Nanobody variants against a fungal DUF423-domain protein

The target is a fungal DUF423-domain-containing protein: MDRETFWKIGASYGAAAVALGAFGAHGLKRHINDPARIANWNTAAHYQLIHAVVVLVAGDHPVAASLLTAGMTMFSGSIYALTLDPARFRFMGPITPLGGLLMIAGWVTLAFSKSGNATRAMRL

The starting nanobody and first reference, numbered sequentially like the target: QVQLQESGGGLVQAGGSLRLSCAASGSTSGINFMGWYRQAPGKQRELVAAIDNNGTPYYANSVKGRFTISRDNAANTVYLQMNSLKPEDTAVYYCNVSIPEFAFFLTSYWGQGTQVTVSS

Predicted starting complex, target first:
Amino acid sequence: MDRETFWKIGASYGAAAVALGAFGAHGLKRHINDPARIANWNTAAHYQLIHAVVVLVAGDHPVAASLLTAGMTMFSGSIYALTLDPARFRFMGPITPLGGLLMIAGWVTLAFSKSGNATRAMRL
Amino acid sequence: QVQLQESGGGLVQAGGSLRLSCAASGSTSGINFMGWYRQAPGKQRELVAAIDNNGTPYYANSVKGRFTISRDNAANTVYLQMNSLKPEDTAVYYCNVSIPEFAFFLTSYWGQGTQVTVSS
């Protein structure tokens, strides 16, 4: 995937995270009275927004951007599903920590490949 | 690794009262929610009451006004005072604690359950 594709993914996931966070704050409480499940939904939206920003700007690092995209999709997506219907989606329980490990791998990949964007920006 | 010790269940006549207790031990730092869930035969487990570390209570609509949850943070113990009990309150009651894990998502730890039976 190229830089423009990751830019679109990051922007789209960011918009979705804001919408899902607003739903967690206002709409979800009308359907779910379990405060721990609501807290987990809000964590999922928060982590999605943060990692969407990183993907938005990580176009020079496609391995890291891919790991972050897959990781946040698995982490936040599994939490949303488990919050809405824990009995139906209980098979997704292991997907959450695996998504977290992919997010960690994406951050570690960035830590070891830091020079691309800074070098290009300095030449402009 | 959190161990939960439940007590206080039993058999009671309709209109009676019971008090459930649950003490948490082990790696108890960072407990967020403490609470009680129940499961009647053939039904899904449902929230009865929860209380956060600031003392804010949350109740299922079916128990509001009859049940009172409280928490002793120094003892890591949660209590459920159940008054005006009805036969439909008959269930296994499970203590639950929620602890923040990776990325602050909450992981649940469960007690063994205690039977509450309300005869008509």

All structures and binding outcomes here are computed estimates, and none has been measured.

The binder's F33, in CDR1, rests on target P35 and A36. In CDR3, S98 grazes A36, while L106 touches A36 and N40 and hydrogen-bonds to N40 through its backbone. Will the target be bound less tightly after F33K, S98T and L106Q? Yes, the prediction is weaker binding, and the reference stays. No reliable pose emerges, though replacing two hydrophobic contacts with polar groups plausibly hurts.

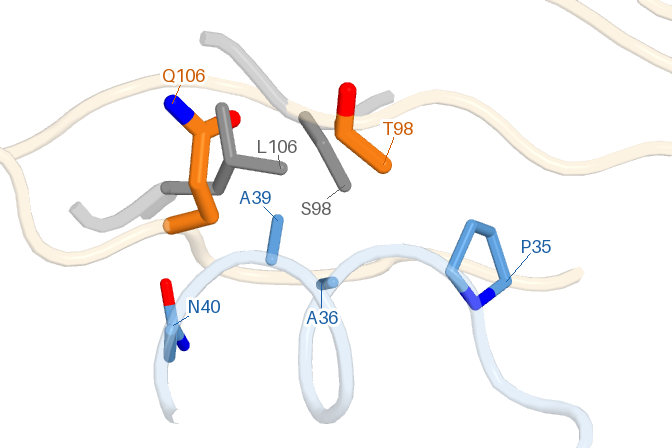
L106Q and S98T near target P35, A36 and N40, with old side chains gray, new ones orange and target residues blue. Each close-up shows one of several predicted models, with close polar atoms joined by dashes; only those that persist from model to model count as bonds in the text.

In CDR3, E101 has no steady partner, A103 touches target Y47 and F75, and F105 touches N40, F75 and I79. True or false: E101T, A103L and F105Y would cost binding. False; predicted binding improves, and this variant becomes the reference. L103 meets F75 and G100 and makes a backbone hydrogen bond to Y47, while Y105 covers F75, I79 and T96. Fuller coverage of this largely nonpolar patch may help, but no single change can be credited.

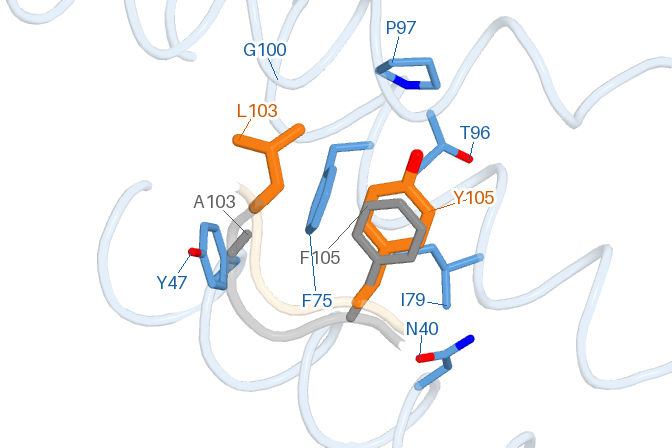
F105Y and A103L near target Y47, F75, I79, T96 and G100.

Neither I99 nor T107 in CDR3 steadily contacts the target. After I99V and T107I, how well does the binder bind? Probably better, by prediction, so both changes are kept. The new residues also lack steady partners, leaving the gain unexplained by contacts.

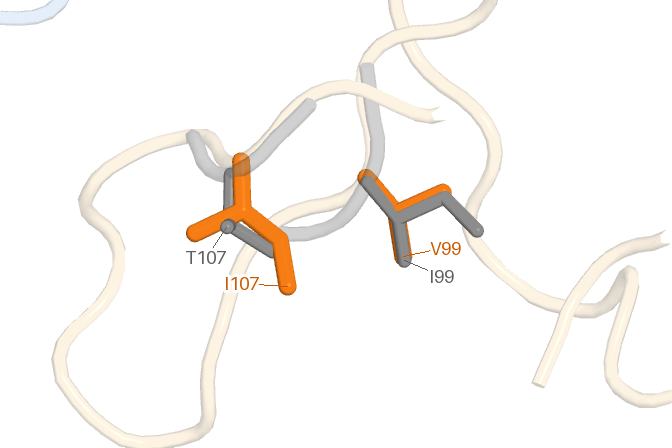
I99V and T107I, with no target residue close enough to draw.

Binder F33 lies on target P35 and A36, F104 brushes T43 and Y47, and L106 meets A36 and N40. What is the expected effect of F33W, F104Q and L106Q? Binding is expected to fall sharply, so all are dropped. W33 keeps both partners and Q104 leans on Y47, but Q106 loses A36. That loss is one possible cause among several.

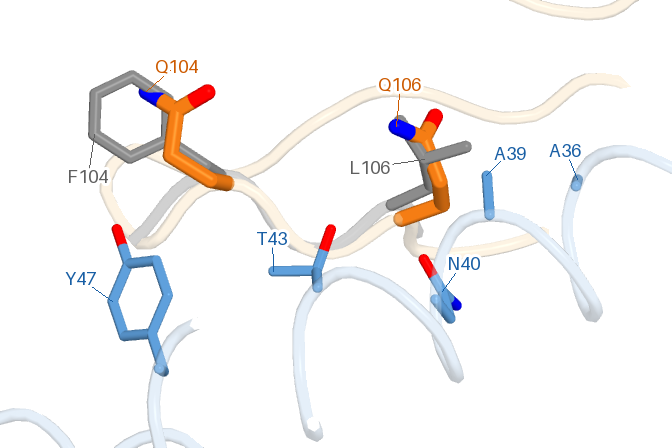
L106Q and F104Q near target A36, N40, T43 and Y47.

Binder Y105 covers target F75, I79 and T96, and L106 sits against A36 and N40. Will Y105L with L106F loosen the grip? Yes, the modelled grip is much looser, and the reference stands. L105 trades T96 for N40 and T43, F106 shifts its packing from N40 to A39, and L103 loses its hydrogen bond and G100 contact. Either change could be disturbing the loop.

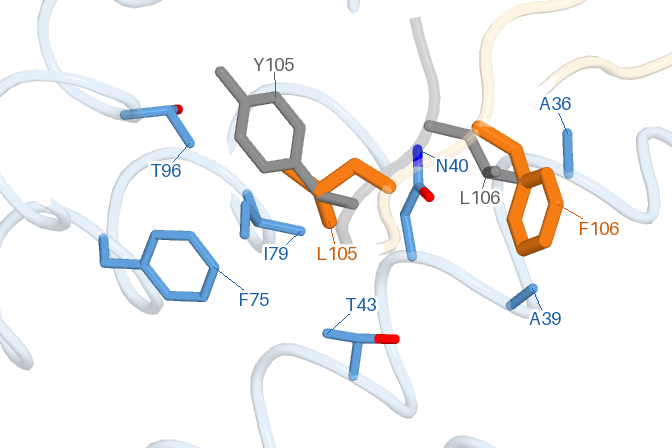
Y105L and L106F near target A36, A39, N40, F75 and I79.

True or false: Y105L alone, removing the ring that lies on target F75, I79 and T96, would cost binding. True; the predicted loss is large, and tyrosine stays. Leucine again misses T96, and binder L103 again loses its bond to Y47 and its G100 contact. The ring probably helps seat its neighbours as well as covering the target.

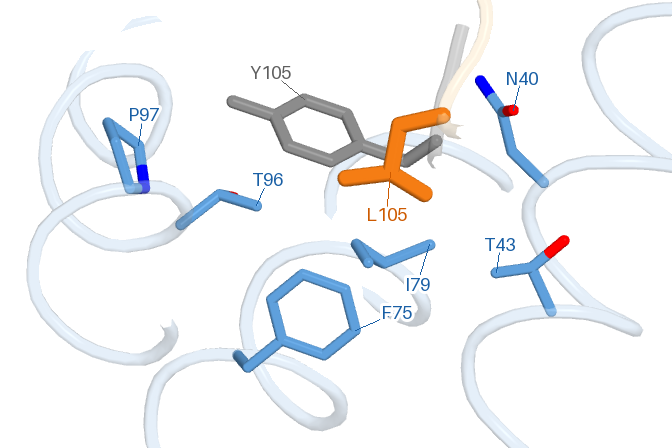
Y105L near target N40, T43, F75, I79 and T96.

Binder N32, in CDR1, has no steady contact, while L103 touches target F75 and G100 and bonds to Y47. How does the binder fare after N32K and L103A? About as well as before, by prediction, and the reference is unchanged. K32 finds no partner, and A103 loses G100 but keeps F75 and the backbone bond. Bulk at 103 seems dispensable, unless the two changes offset each other.

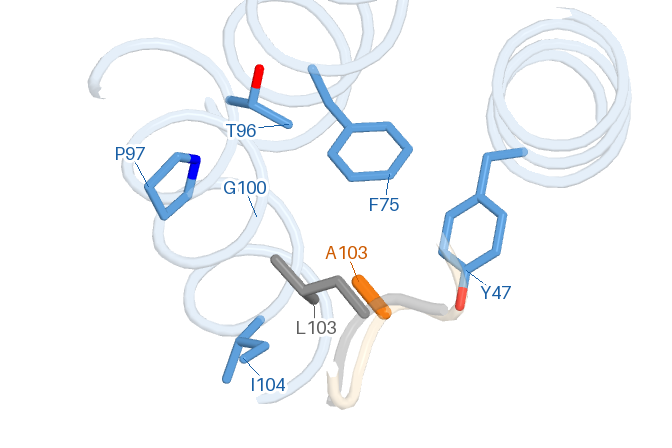
L103A near target Y47, F75 and G100.

Binder S98 only skims target A36. What should S98R do to binding? It is expected to enhance it, and this variant is the new reference. R98 rests on A36 and forms a salt bridge with the target's loop residue D34. Arginine's reach and positive charge probably let it use an acidic group that serine could not.

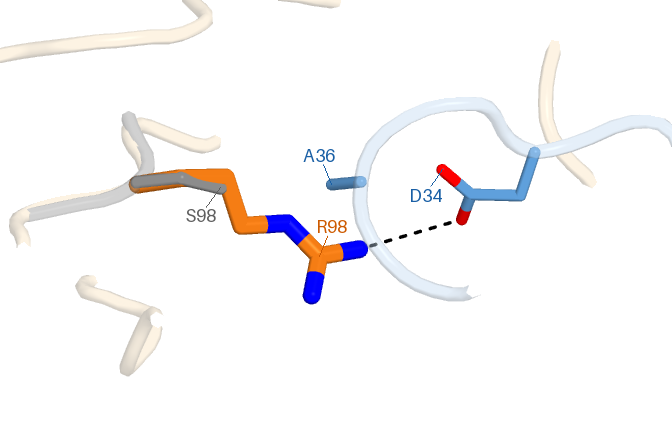
S98R near target D34 and A36.

Will the target be held less tightly after Y105H replaces the tyrosine on its F75, I79 and T96? Yes, computed binding weakens, and the change is discarded. Histidine touches the same three residues, but its smaller, more polar ring probably suits this hydrophobic surface less well.

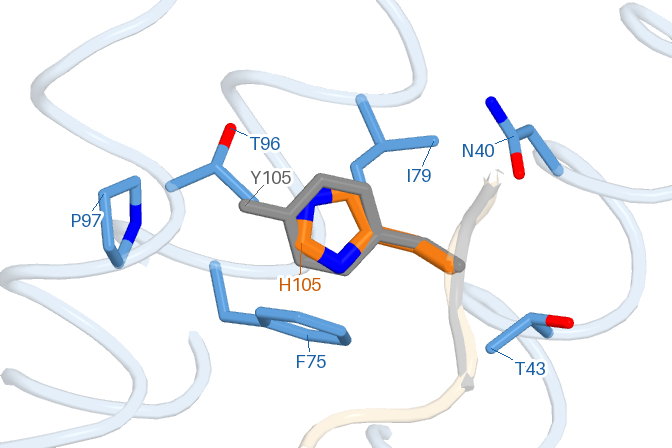
Y105H near target F75, I79 and T96.

Binder F104 makes only glancing contact with target T43 and Y47. True or false: F104G would cost binding. False; the model predicts a gain, and glycine joins the reference. The contact remains marginal, and binder L106 stops packing against N40, so contacts do not explain the result. Glycine may let the loop bend more comfortably, or remove a ring that had little to do.

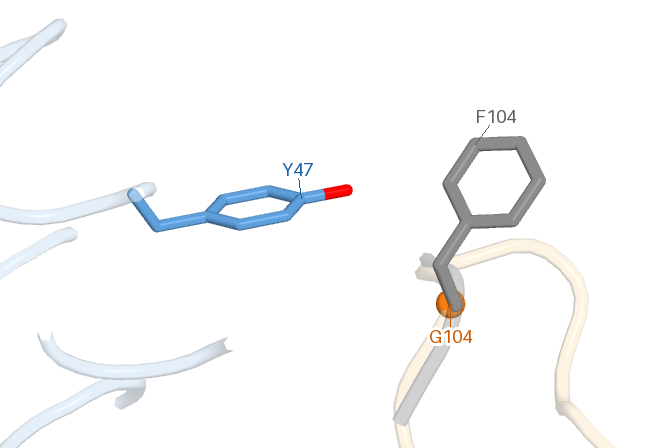
F104G near target Y47.

In CDR2, Y58 lies against target P35. After Y58W, how well does the binder bind? Far less well, the prediction says, so tyrosine remains. Tryptophan still meets P35, but the binder's framework L47 loses target N33. The larger ring may nudge the target's loop out of place.

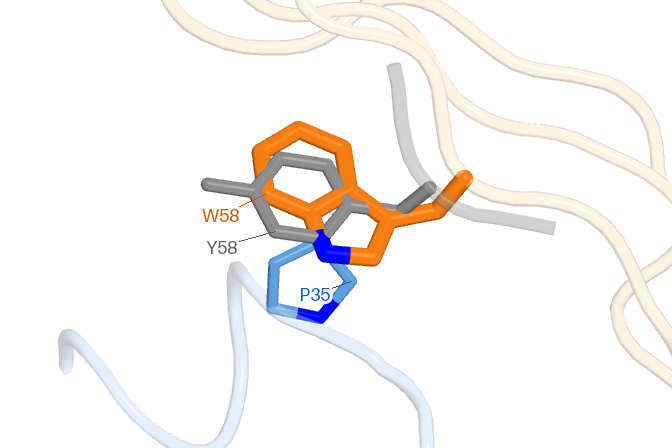
Y58W near target P35.

Binder L103 touches target F75 and G100, with its backbone bonded to Y47. What is the expected effect of L103F? Essentially none, and the reference keeps leucine. Phenylalanine retains those interactions and adds target P97, L101 and I104. There seems to be room here, but extra contacts bring no predicted reward.

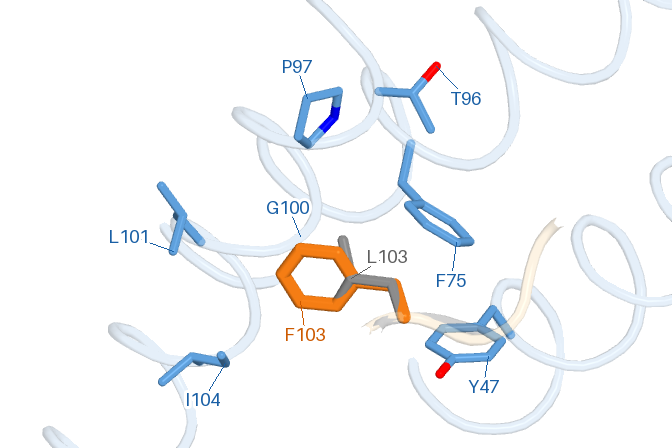
L103F near target Y47, F75, P97, G100, L101 and I104.

Will L103H, at that same position beside target Y47, F75 and G100, weaken binding? Yes, weaker binding is predicted, and leucine stays. Histidine keeps the backbone bond and touches all three residues. Since both alanine and phenylalanine were tolerated, polarity is a likelier problem than size.

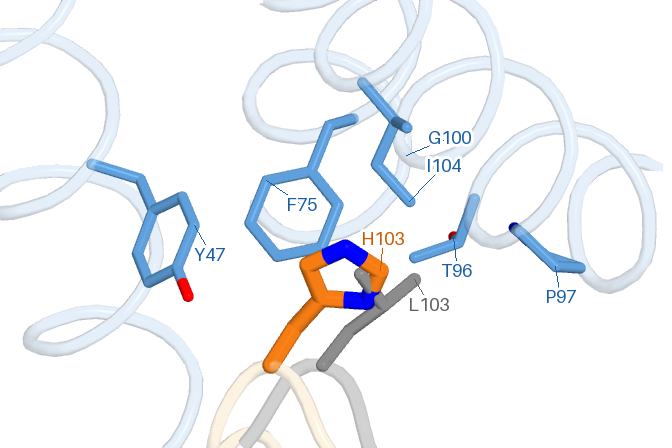
L103H near target Y47, F75 and G100.

The small A50 of CDR2 sits against target P35. True or false: A50W would cost binding. True; computed binding drops steeply, and the change is rejected. W50 still touches P35, but binder L47 loses target D34. The bulky ring probably crowds the space this target loop occupies.

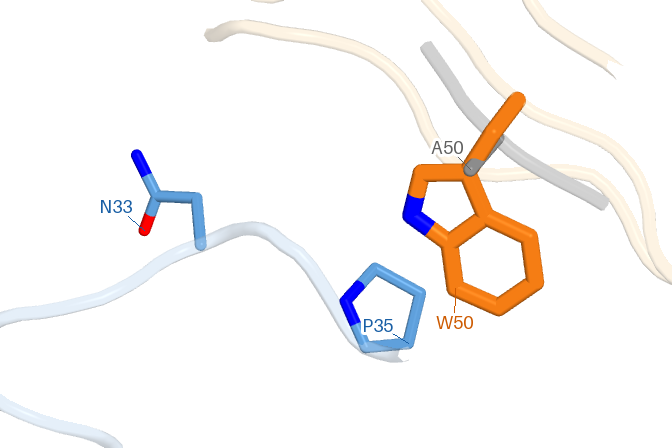
A50W near target N33 and P35.

Binder F33 spans target P35 and A36. How well does the binder bind after F33L? Probably less well, according to the model, so the reference holds. Leucine keeps P35 but loses A36, suggesting that a flat ring covers the start of this helix better.

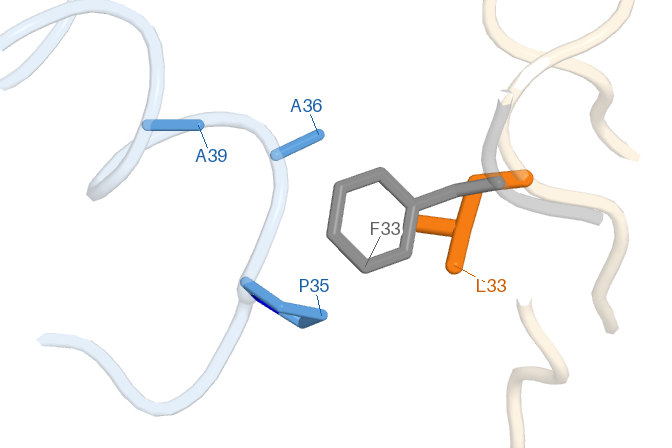
F33L near target P35, A36 and A39.

Binder F33 rests on target P35 and A36, and Y105 on F75, I79 and T96. What is expected from F33K with Y105R? Greatly diminished binding is expected, and neither is kept. There is no dependable pose to inspect. Charges on two mostly nonpolar patches are a plausible cause, though their separate effects are unknown.

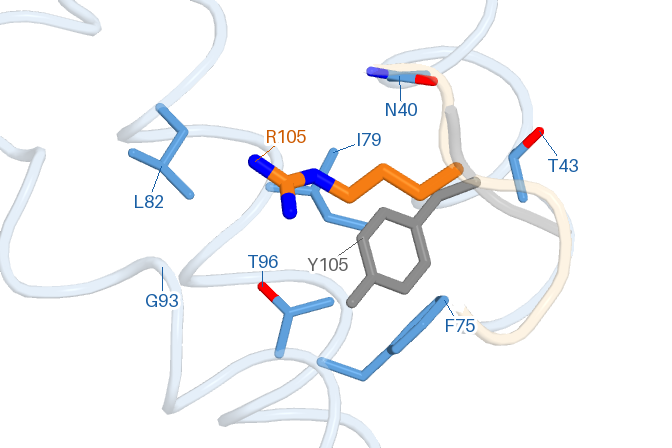
Y105R near target F75, I79 and T96.

Binder L106 touches target A36 and bonds to N40 through its backbone. Will the target be bound less tightly after L106F alone? Yes, much less tightly in the prediction, so leucine is retained. Phenylalanine keeps both interactions and adds packing on A39 and N40. Despite those contacts, the rigid ring may fit poorly against the helix.

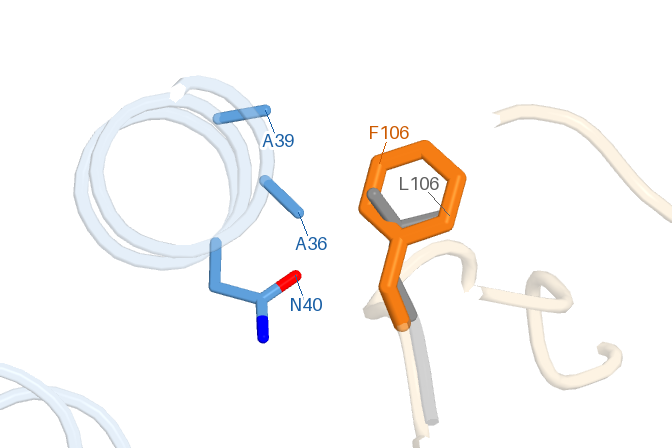
L106F near target A36, A39 and N40.

True or false: L106M, again replacing the leucine beside target A36 and N40, would cost binding. True; a large loss is predicted, and the reference stays. Methionine keeps the backbone bond but loses A36. Taken with the phenylalanine result, this suggests that the site needs leucine's compact, branched shape as well as its hydrophobicity.

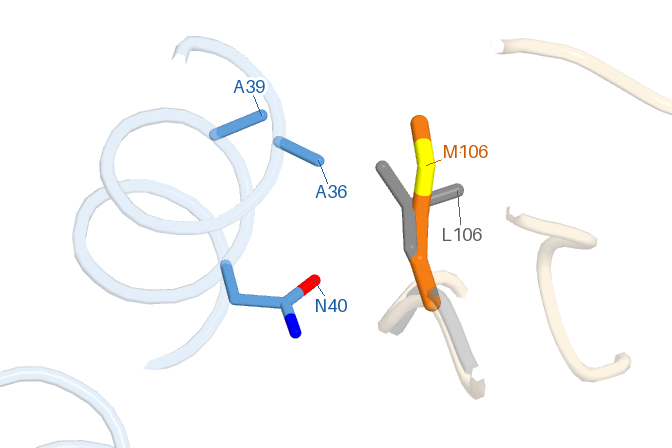
L106M near target A36, A39 and N40.

The best design carries S98R, I99V, E101T, A103L, F104G, F105Y and T107I. It has a confidently modelled interface and is predicted to bind far better than the start. Its sequence is: QVQLQESGGGLVQAGGSLRLSCAASGSTSGINFMGWYRQAPGKQRELVAAIDNNGTPYYANSVKGRFTISRDNAANTVYLQMNSLKPEDTAVYYCNVRVPTFLGYLISYWGQGTQVTVSS

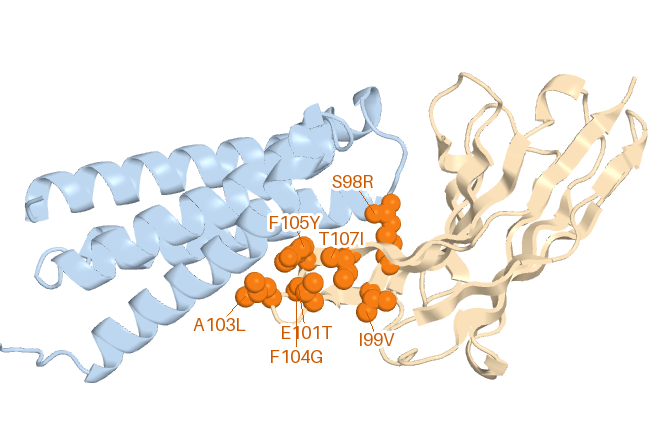
The final complex, with the target pale blue, the binder pale orange and side chains that differ from the start as orange spheres.

The predictions favor a binder that holds two areas of this target. Around target N33 to A36, they favor arginine at binder position 98 to pair with D34, alongside the framework contacts of Y37 and L47. Target P35 is best surrounded by phenylalanine at 33, a small residue at 50 and tyrosine at 58. Leucine at 106 lies on A36, with its backbone bonded to N40.

On the patch around target F75, they favor tyrosine at binder position 105, reaching I79 and T96, and a nonpolar residue at 103 whose backbone bonds to target Y47. Binder F102 adds a contact with target I104, and glycine is preferred to phenylalanine at binder position 104. The predictions argue against tryptophan at 50 or 58, histidine at 103 or 105, leucine in place of the rings at 33 or 105, and even hydrophobic substitutes for L106.